User: A valine sits in a loop at the heart of this site, with strands on either side and three arginines nearby. The target is a DUF4258 domain-containing protein from an unclassified Candidatus Rokubacteria, and the binder is a nanobody.
Target: MILCVEPIRFTRHARNRMRRYRIGDALAEDAVRSADWEEPTVSGRLNCWKRVAERFLRVTVREEPERIVVISAVFKRQPPAGSAHP
Starting nanobody: QVQLQESGGGLVQAGGSLRLSCAASGNIDSNWAMGWYRQAPGKEREFVAGITSGGATYADSVKGRFTISRDNAKNTVYLQMNSLKPEDTAVYYCAAADLKDEDEYWGQGTQVTVSS

The predicted pose of the binder on its target:
């Protein structure tokens, strides 16, 4: 039996967002690997959500055959509830 | 910015059909993703369907029953819901996303109620 752990890579855009929101690599990787919940996006990607204190970290990834690519990361004050407004 | 307006919700008997529409206005084009989420009472929001120029994606619970389509000239996305079940009862939210940065825009939602 072979266990595969796909490496996580970050786009330049994701890196810029993480810097602006002060999201460290370890926190983003934790959201990807052990999300509190996941949801597909209308764009065919995957949102990985993690509660972090009073905020919610959303990490958006593109799954590729041999790696996971982080496209964006952002802190939100509300979870993805149906009552949330944009 | 982008505004989304859903329409087409309502009350329908199980086995029936409804067609939802979502018209987008503002700085949006055919390269954006559009689609639908739903939230039933007491449950978490769930993805229903999405569409890009590369095609459509569906949640397993709706495959074969729901069809998403898009009219790029009108910046409008549609959800054809057939063979409706009571468990499809939810508020349906239209969403649009700019593929470059995944900023999402949301409608106010439209209620779909499927009676048994």
């Amino acid at each position: 039996m072979i266990l595969c752990v796909e490496p996580i890579r970050f786009t330049r855009h994701a890196r810029n967002r993480m810097r602006r929101y002060r999201i460290g690599d370890a926190l983003a990787e934790d959201a990807v690997r052990s999300a509190d919940w996941e949801e597909p996006t209308v764009s065919g990607r995957l949102n990985c959500w993690k509660r972090v204190a009073e905020r919610f970290l959303r990490v958006t990834v593109r799954e590729e055959p041999e790696r996971i690519v982080v496209i964006s990361a952002v802190f939100k004050r509300q979870p993805p509830a149906g009552s949330a407004h944009p | 910015q982008v505004q989304l307006q859903e329409s087409g919700g309502g009350l329908v008997q199980a086995g029936g059909s409804l067609r939802l529409s979502c018209a987008a206005s503002g700085n949006i084009d055919s390269n954006w993703a559009m689609g639908w989420y739903r939230q039933a009472p007491g449950k978490e929001r769930e993805f229903v369907a999405g569409i890009t120029s590369g095609g459509a994606t569906y949640a397993d619970s709706v495959k074969g029953r729901f069809t998403i389509s898009r009219d790029n000239a009108k910046n409008t996305v549609y959800l054809q819901m057939n063979s409706l079940k009571p468990e499809d009862t939810a508020v349906y939210y239209c969403a649009a996303a700019d593929l470059k940065d995944e900023d999402e825009y949301w409608g106010q939602g439209t209620q779909v109620t499927v009676s048994s």
What does the nanobody touch before anything changes?

Expert: Every structure and binding effect discussed here is computed; none is measured. Numbers run sequentially along each chain, not by an antibody scheme. The valine is target Val42. The binder's Tyr37 and Ala33 pack against it, and binder Arg45 pairs with target Glu39. In CDR3, binder Asp101, Asp103 and Glu102 form salt bridges with target Arg17 and Arg45, while Glu104 pairs with target Arg58.

User: Start with A33G in CDR1. Ala33 packs on target Val42 and Ser43. What does removing its methyl group do?

Expert: The variant ranks better and becomes the running best. Gly33 makes only light contact with Val42 and Ser43, so no new contact explains the gain; relief of slight crowding is a possible reason.

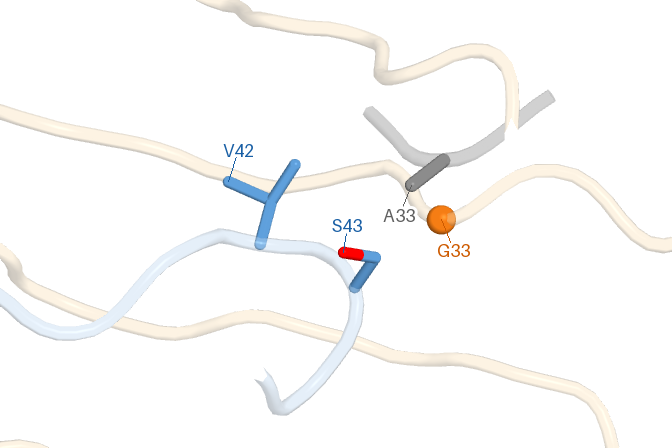
A33G beside target Val42 and Ser43, with the old side chain gray, the new one orange and the target's residues blue. Dashes in these pictures mark polar contacts in a single prediction; the discussion ignores those that don't recur across predictions.

User: Next, G35I with A97I. Gly35, in CDR1, lightly touches target Val42; Ala97, in CDR3, does the same to Val42 and Ser43.

Expert: This variant ranks far worse, so the running best stays. The model settles on no reliable pose, leaving no new contacts to read. Both mutations add bulk close to the loop, which probably fits poorly, but the pair can't say which matters more.

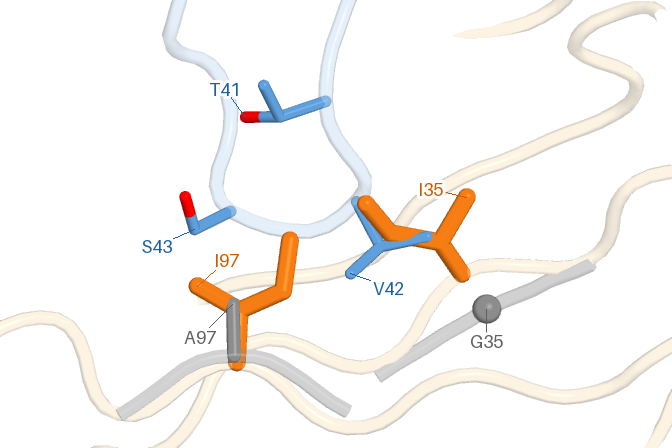
G35I and A97I laid onto the earlier pose, near target Thr41, Val42 and Ser43.

User: And G35L with I51V? Gly35 grazes Val42, while Ile51 in CDR2 pairs with Val42 backbone to backbone.

Expert: The modelled interface deteriorates sharply, and the mutations are dropped. Again the predicted pose can't be trusted. Leucine's size at position 35 is a plausible cause, though I51V hasn't been tested apart from it.

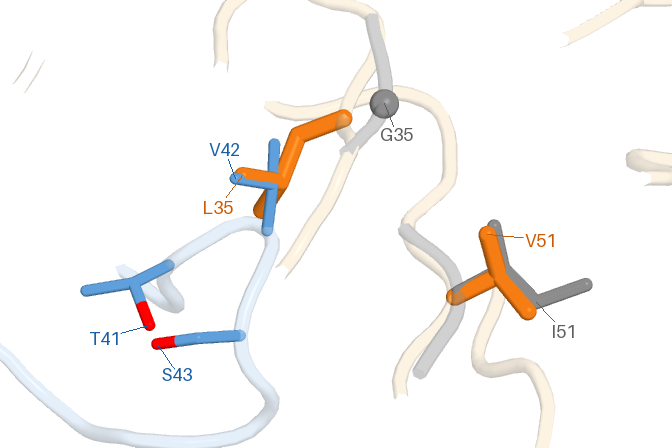
G35L and I51V laid onto the earlier pose, near target Thr41, Val42 and Ser43.

User: Take G35N with K100Q. Gly35 is still beside Val42, and Lys100 in CDR3 just reaches target His13.

Expert: It is computed to be highly unfavorable, so the running best is unchanged. No dependable contacts emerge for either new residue. Asparagine is polar but also much larger than glycine, so size may again be the problem; the share due to K100Q is unknown.

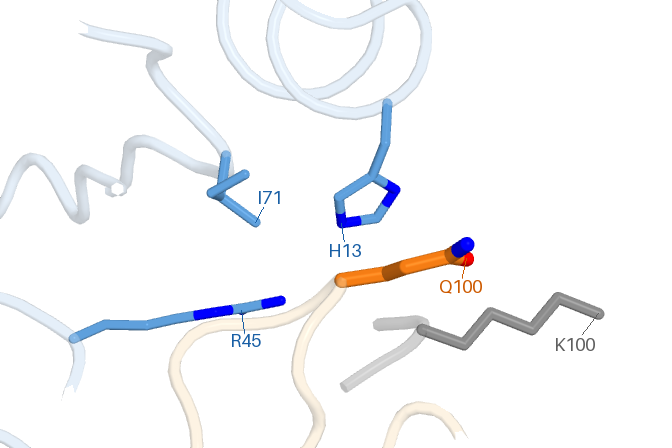
K100Q near target His13, Arg45 and Ile71.

User: What about K100Y alone, swapping that lysine's light touch on His13 for an aromatic ring?

Expert: The variant ranks worse and isn't kept. Yet Tyr100 packs on His13, and its backbone hydrogen-bonds to the same residue. The contacts listed don't explain the drop.

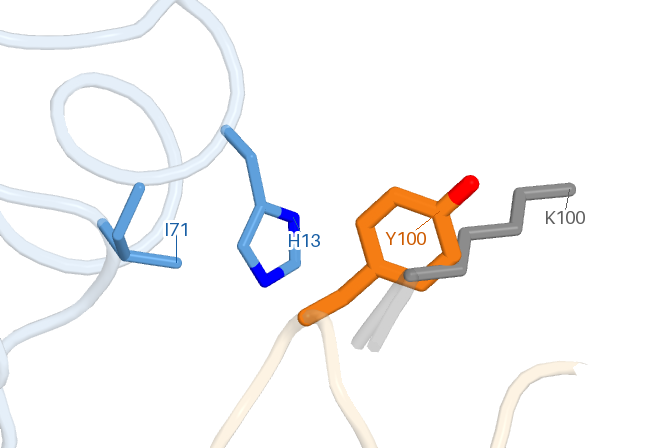
K100Y near target His13 and Ile71.

User: Now L99S, also in CDR3. Leu99 packs on target Ser43, and its backbone hydrogen-bonds to Arg45.

Expert: It ranks about level with the running best, which stays. Ser99 loses the packing but keeps the backbone bond. Elsewhere, binder Asp101 gains hydrogen bonds to His13 and, through its backbone, to Arg58, while Glu104 loses its salt bridge with Arg58. These gains and losses may roughly cancel.

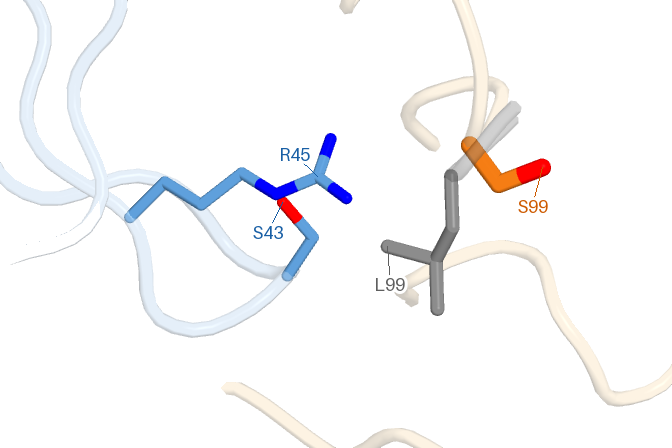
L99S near target Ser43 and Arg45.

User: Move to CDR2 with G50S and T52I. Gly50 lightly touches Val42, and Thr52 packs on Ser43.

Expert: The modelled interface is far worse, and neither mutation is carried forward. With no credible pose, the new contacts stay unknown. Both side chains grow, which may crowd the loop, but their effects can't be separated.

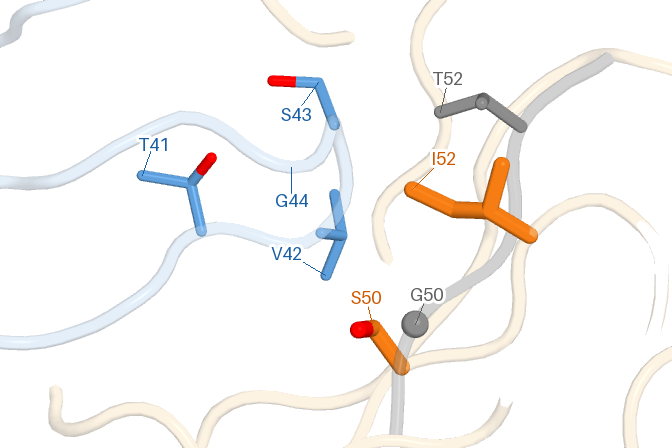
G50S and T52I near target Thr41, Val42, Ser43 and Gly44.

User: Consider A95Y with D101E, both in CDR3. Ala95 brushes Val42, and Asp101 packs on His13.

Expert: This is computed to be strongly unfavorable, and the running best holds. The prediction gives no pose worth interpreting. D101E keeps the negative charge, so added size, at either position, is the likelier trouble.

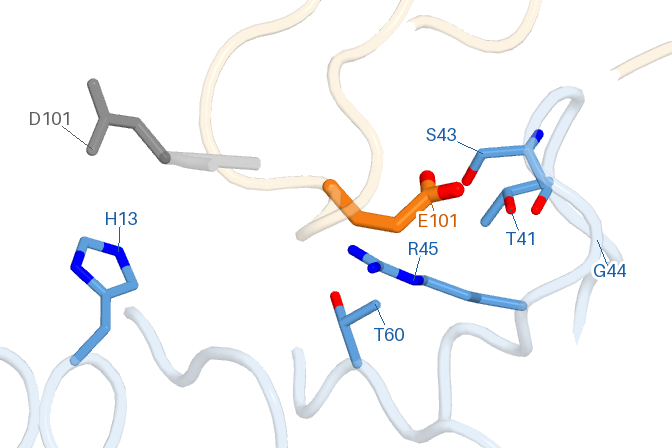
D101E laid onto the earlier pose, near target His13, Thr41, Ser43, Gly44, Arg45 and Thr60.

User: G50E tests position 50 by itself. The glycine there makes slight contact with Val42. Does a long acid work?

Expert: It ranks far worse and is set aside. Confidence in the pose is lost, so no contacts of Glu50 can be described. As a single mutation, it points directly at position 50, where a large side chain probably lacks room.

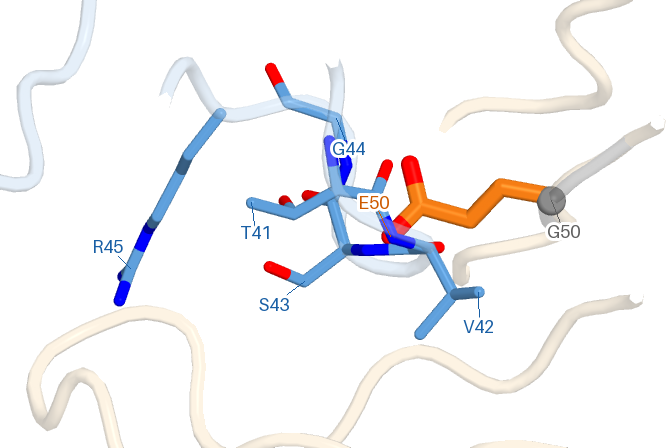
G50E laid onto the earlier pose, near target Thr41, Val42, Ser43, Gly44 and Arg45.

User: Then D101L with E102S. Asp101 packs on His13; Glu102 packs on Arg45 and Thr60 and forms a salt bridge with Arg45.

Expert: The modelled interface deteriorates, though less drastically, and the running best stays. Leu101 still packs on His13, but Ser102 keeps only Thr60. Binder Tyr37 also stops packing on target Glu39. Losing two acids near the target's arginines is a reasonable explanation for the pair.

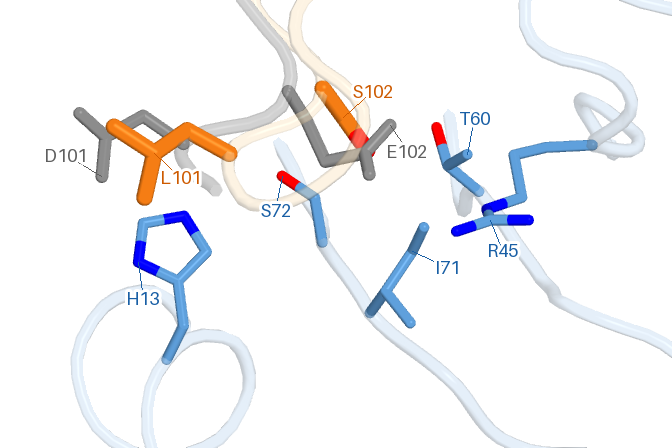
D101L and E102S near target His13, Arg45, Thr60, Ile71 and Ser72.

User: How about G33L with I51F? Gly33 lightly touches Val42 and Ser43, and Ile51 holds its backbone pairing with Val42.

Expert: Far worse again, so Gly33 and Ile51 remain. The model offers no pose firm enough to show what replaces their contacts. Two larger side chains facing the same loop may clash with it, but blame can't be divided between them.

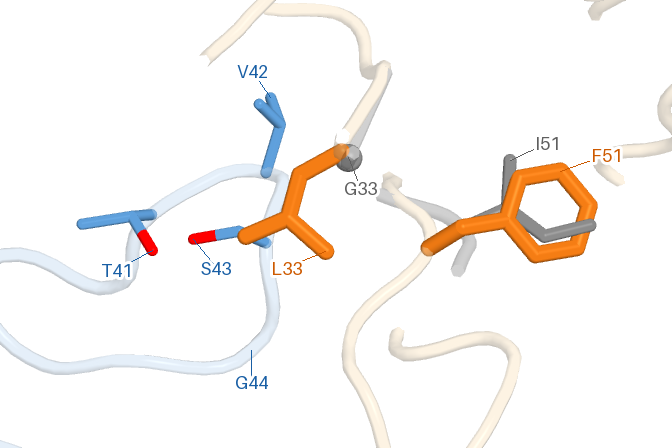
G33L and I51F laid onto the earlier pose, near target Thr41, Val42, Ser43 and Gly44.

User: A95Y returns, now with D101S. Ala95 touches Val42 lightly; Asp101 packs on His13.

Expert: The variant is computed to be very unfavorable and goes no further. Its pose is too uncertain to yield contacts. A95Y has now failed beside two different partners, which makes its bulk a suspect, but it has never been tried alone.

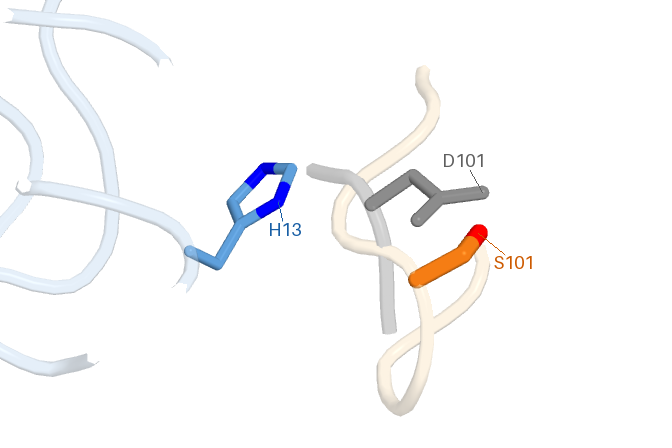
D101S near target His13.

User: L99Y and E102T? Leu99 packs on Ser43 with a backbone bond to Arg45; Glu102 packs on Arg45 and Thr60 and pairs with Arg45's charge.

Expert: There is essentially no change in rank, and the running best is kept. Tyr99 retains the backbone bond but not the Ser43 packing. Thr102 packs on His13 instead, and Asp101's backbone gains a bond to Arg58. Those new contacts may offset the lost salt bridge.

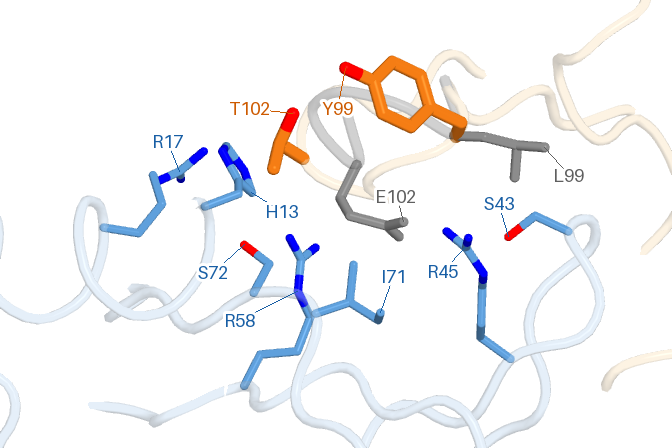
L99Y and E102T near target His13, Arg17, Ser43, Arg45, Arg58, Ile71 and Ser72.

User: And G33L with A97I, where both small residues lightly touch Val42 and Ser43?

Expert: It ranks far worse, leaving the running best intact. No pose is predicted with confidence. Extra bulk near the valine loop is the probable reason, although neither mutation is isolated.

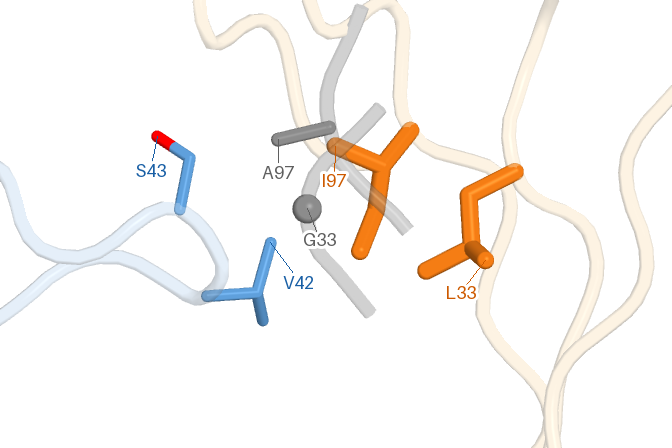
G33L and A97I near target Val42 and Ser43.

User: Try T52S with K100Y. Thr52 packs on Ser43, and Lys100 barely reaches His13.

Expert: The modelled interface improves greatly, and this variant becomes the running best. Ser52 still packs on Ser43 and its side chain now hydrogen-bonds to that residue's backbone. Tyr100 packs on His13 and Ile71. Asp101 gains hydrogen bonds to Thr41 and Ser43 and packs on Thr41. In exchange, Phe47 stops packing on Val42, and Glu102 gives up Arg45. K100Y alone ranked worse, so the benefit depends on T52S or on the combination; T52S alone is untested.

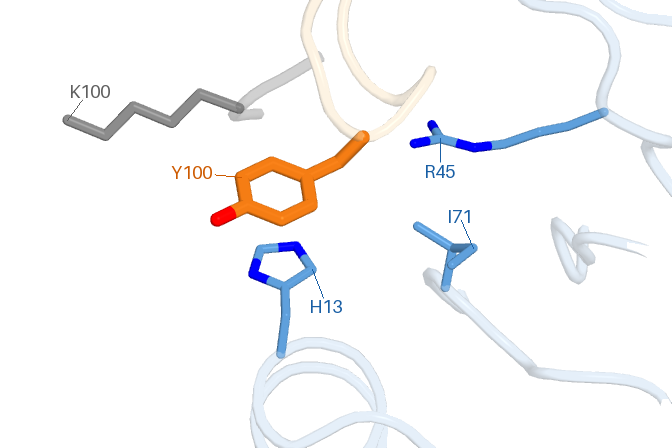
K100Y near target His13, Arg45 and Ile71, with the old binder laid onto the new pose.

User: From there, G54H with E102D. Gly54 in CDR2 has no steady target contact. Glu102 now packs on His13, Arg17 and Ser72, hydrogen-bonds to His13 and Ser72, and forms a salt bridge with Arg17; its backbone bonds to Arg58.

Expert: The variant ranks better and is the new running best. His54 finds no steady contact either. Asp102 keeps the hydrogen bonds and the salt bridge but packs only on Arg17, and Ser52 loses its bond to Ser43's backbone. The shorter acid preserves the charge pairing, yet the contacts don't account for the gain or say which mutation supplies it.

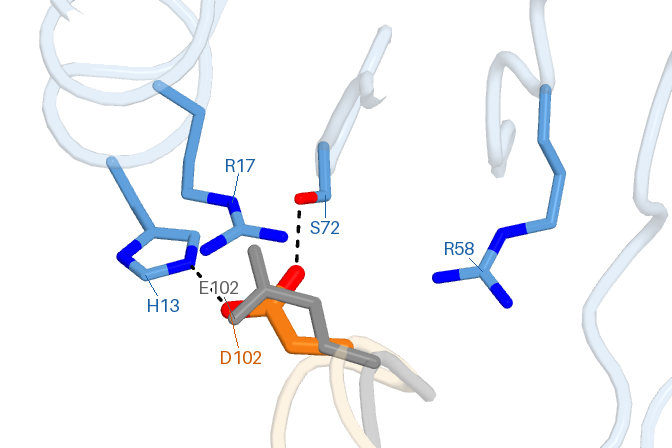
E102D near target His13, Arg17, Arg58 and Ser72.

User: What does A95S do, given that Ala95 only skims Val42?

Expert: It ranks about the same, so alanine stays. Ser95 touches Val42 just as lightly, consistent with a small change in size and little change in contact.

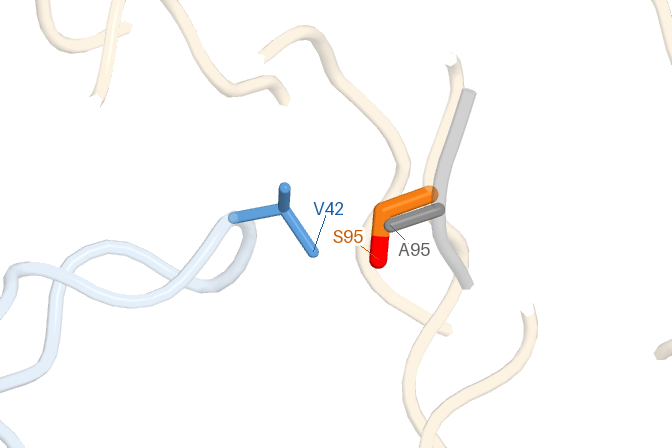
A95S near target Val42.

User: Last, G50R, a long basic residue where glycine lightly touches Val42.

Expert: It is computed to be unfavorable, and the running best stands. The pose shifts: Arg50 packs on Ser43 and Gly44, and Ala95, Ala97 and Glu104 pack on Val42. But Tyr37 loses its packing on Glu39 and Val42 and its hydrogen bond to Pro40's backbone. Arginine's size probably forces the move.

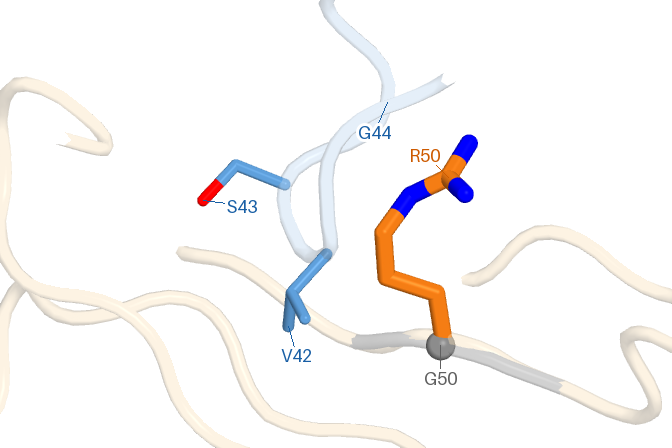
G50R near target Val42, Ser43 and Gly44, with the old binder laid onto the new pose.

User: So which design is the overall best, and what does this target want from a binder?

Expert: The best carries A33G, T52S, G54H, K100Y and E102D, and is predicted to be far better than the start.
Final nanobody: QVQLQESGGGLVQAGGSLRLSCAASGNIDSNWGMGWYRQAPGKEREFVAGISSHGATYADSVKGRFTISRDNAKNTVYLQMNSLKPEDTAVYYCAAADLYDDDEYWGQGTQVTVSS

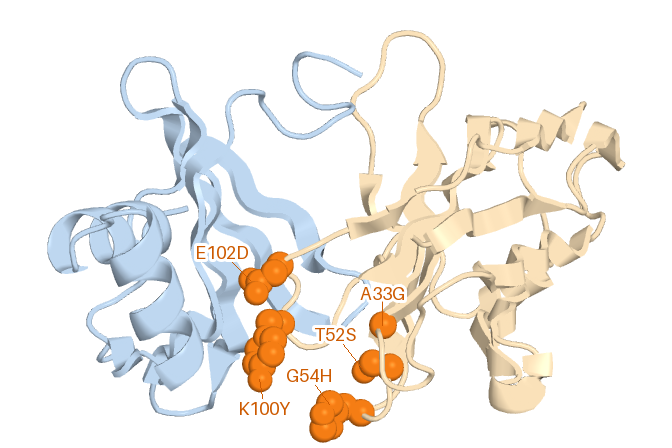
The whole final complex, with the target pale blue, the binder pale orange and the changed side chains as orange spheres.

User: Which positions carry that interface, and what should a designer avoid?

Expert: The predictions favor small residues facing the Val42 loop. Glycine at 33 is supported by a single mutation, and glycine at 50 by the failure of both glutamate and arginine. At 35, 95 and 97, larger residues appear only in failing pairs, so caution there is sensible but less certain; serine at 95 is tolerated.

Around the loop, binder Tyr37 and Phe47 supply packing, Arg45 pairs with target Glu39, and Ile51 contributes a backbone bond. The framework residues were never varied, so their importance is inferred from contacts alone.

In CDR3, acids suit the target's arginines: in the final model Asp101 pairs with Arg45, and Asp102 with Arg17. Replacing both acids together is unfavorable, though threonine at 102, alongside L99Y, costs little. Position 99 tolerates change, perhaps because its backbone bond persists. An aromatic residue at 100 can cover His13 and Ile71, but its value depends on context: tyrosine ranks worse alone and far better with serine at 52. Above all, avoid bulk against the valine loop, and avoid judging a side chain by its new contacts alone.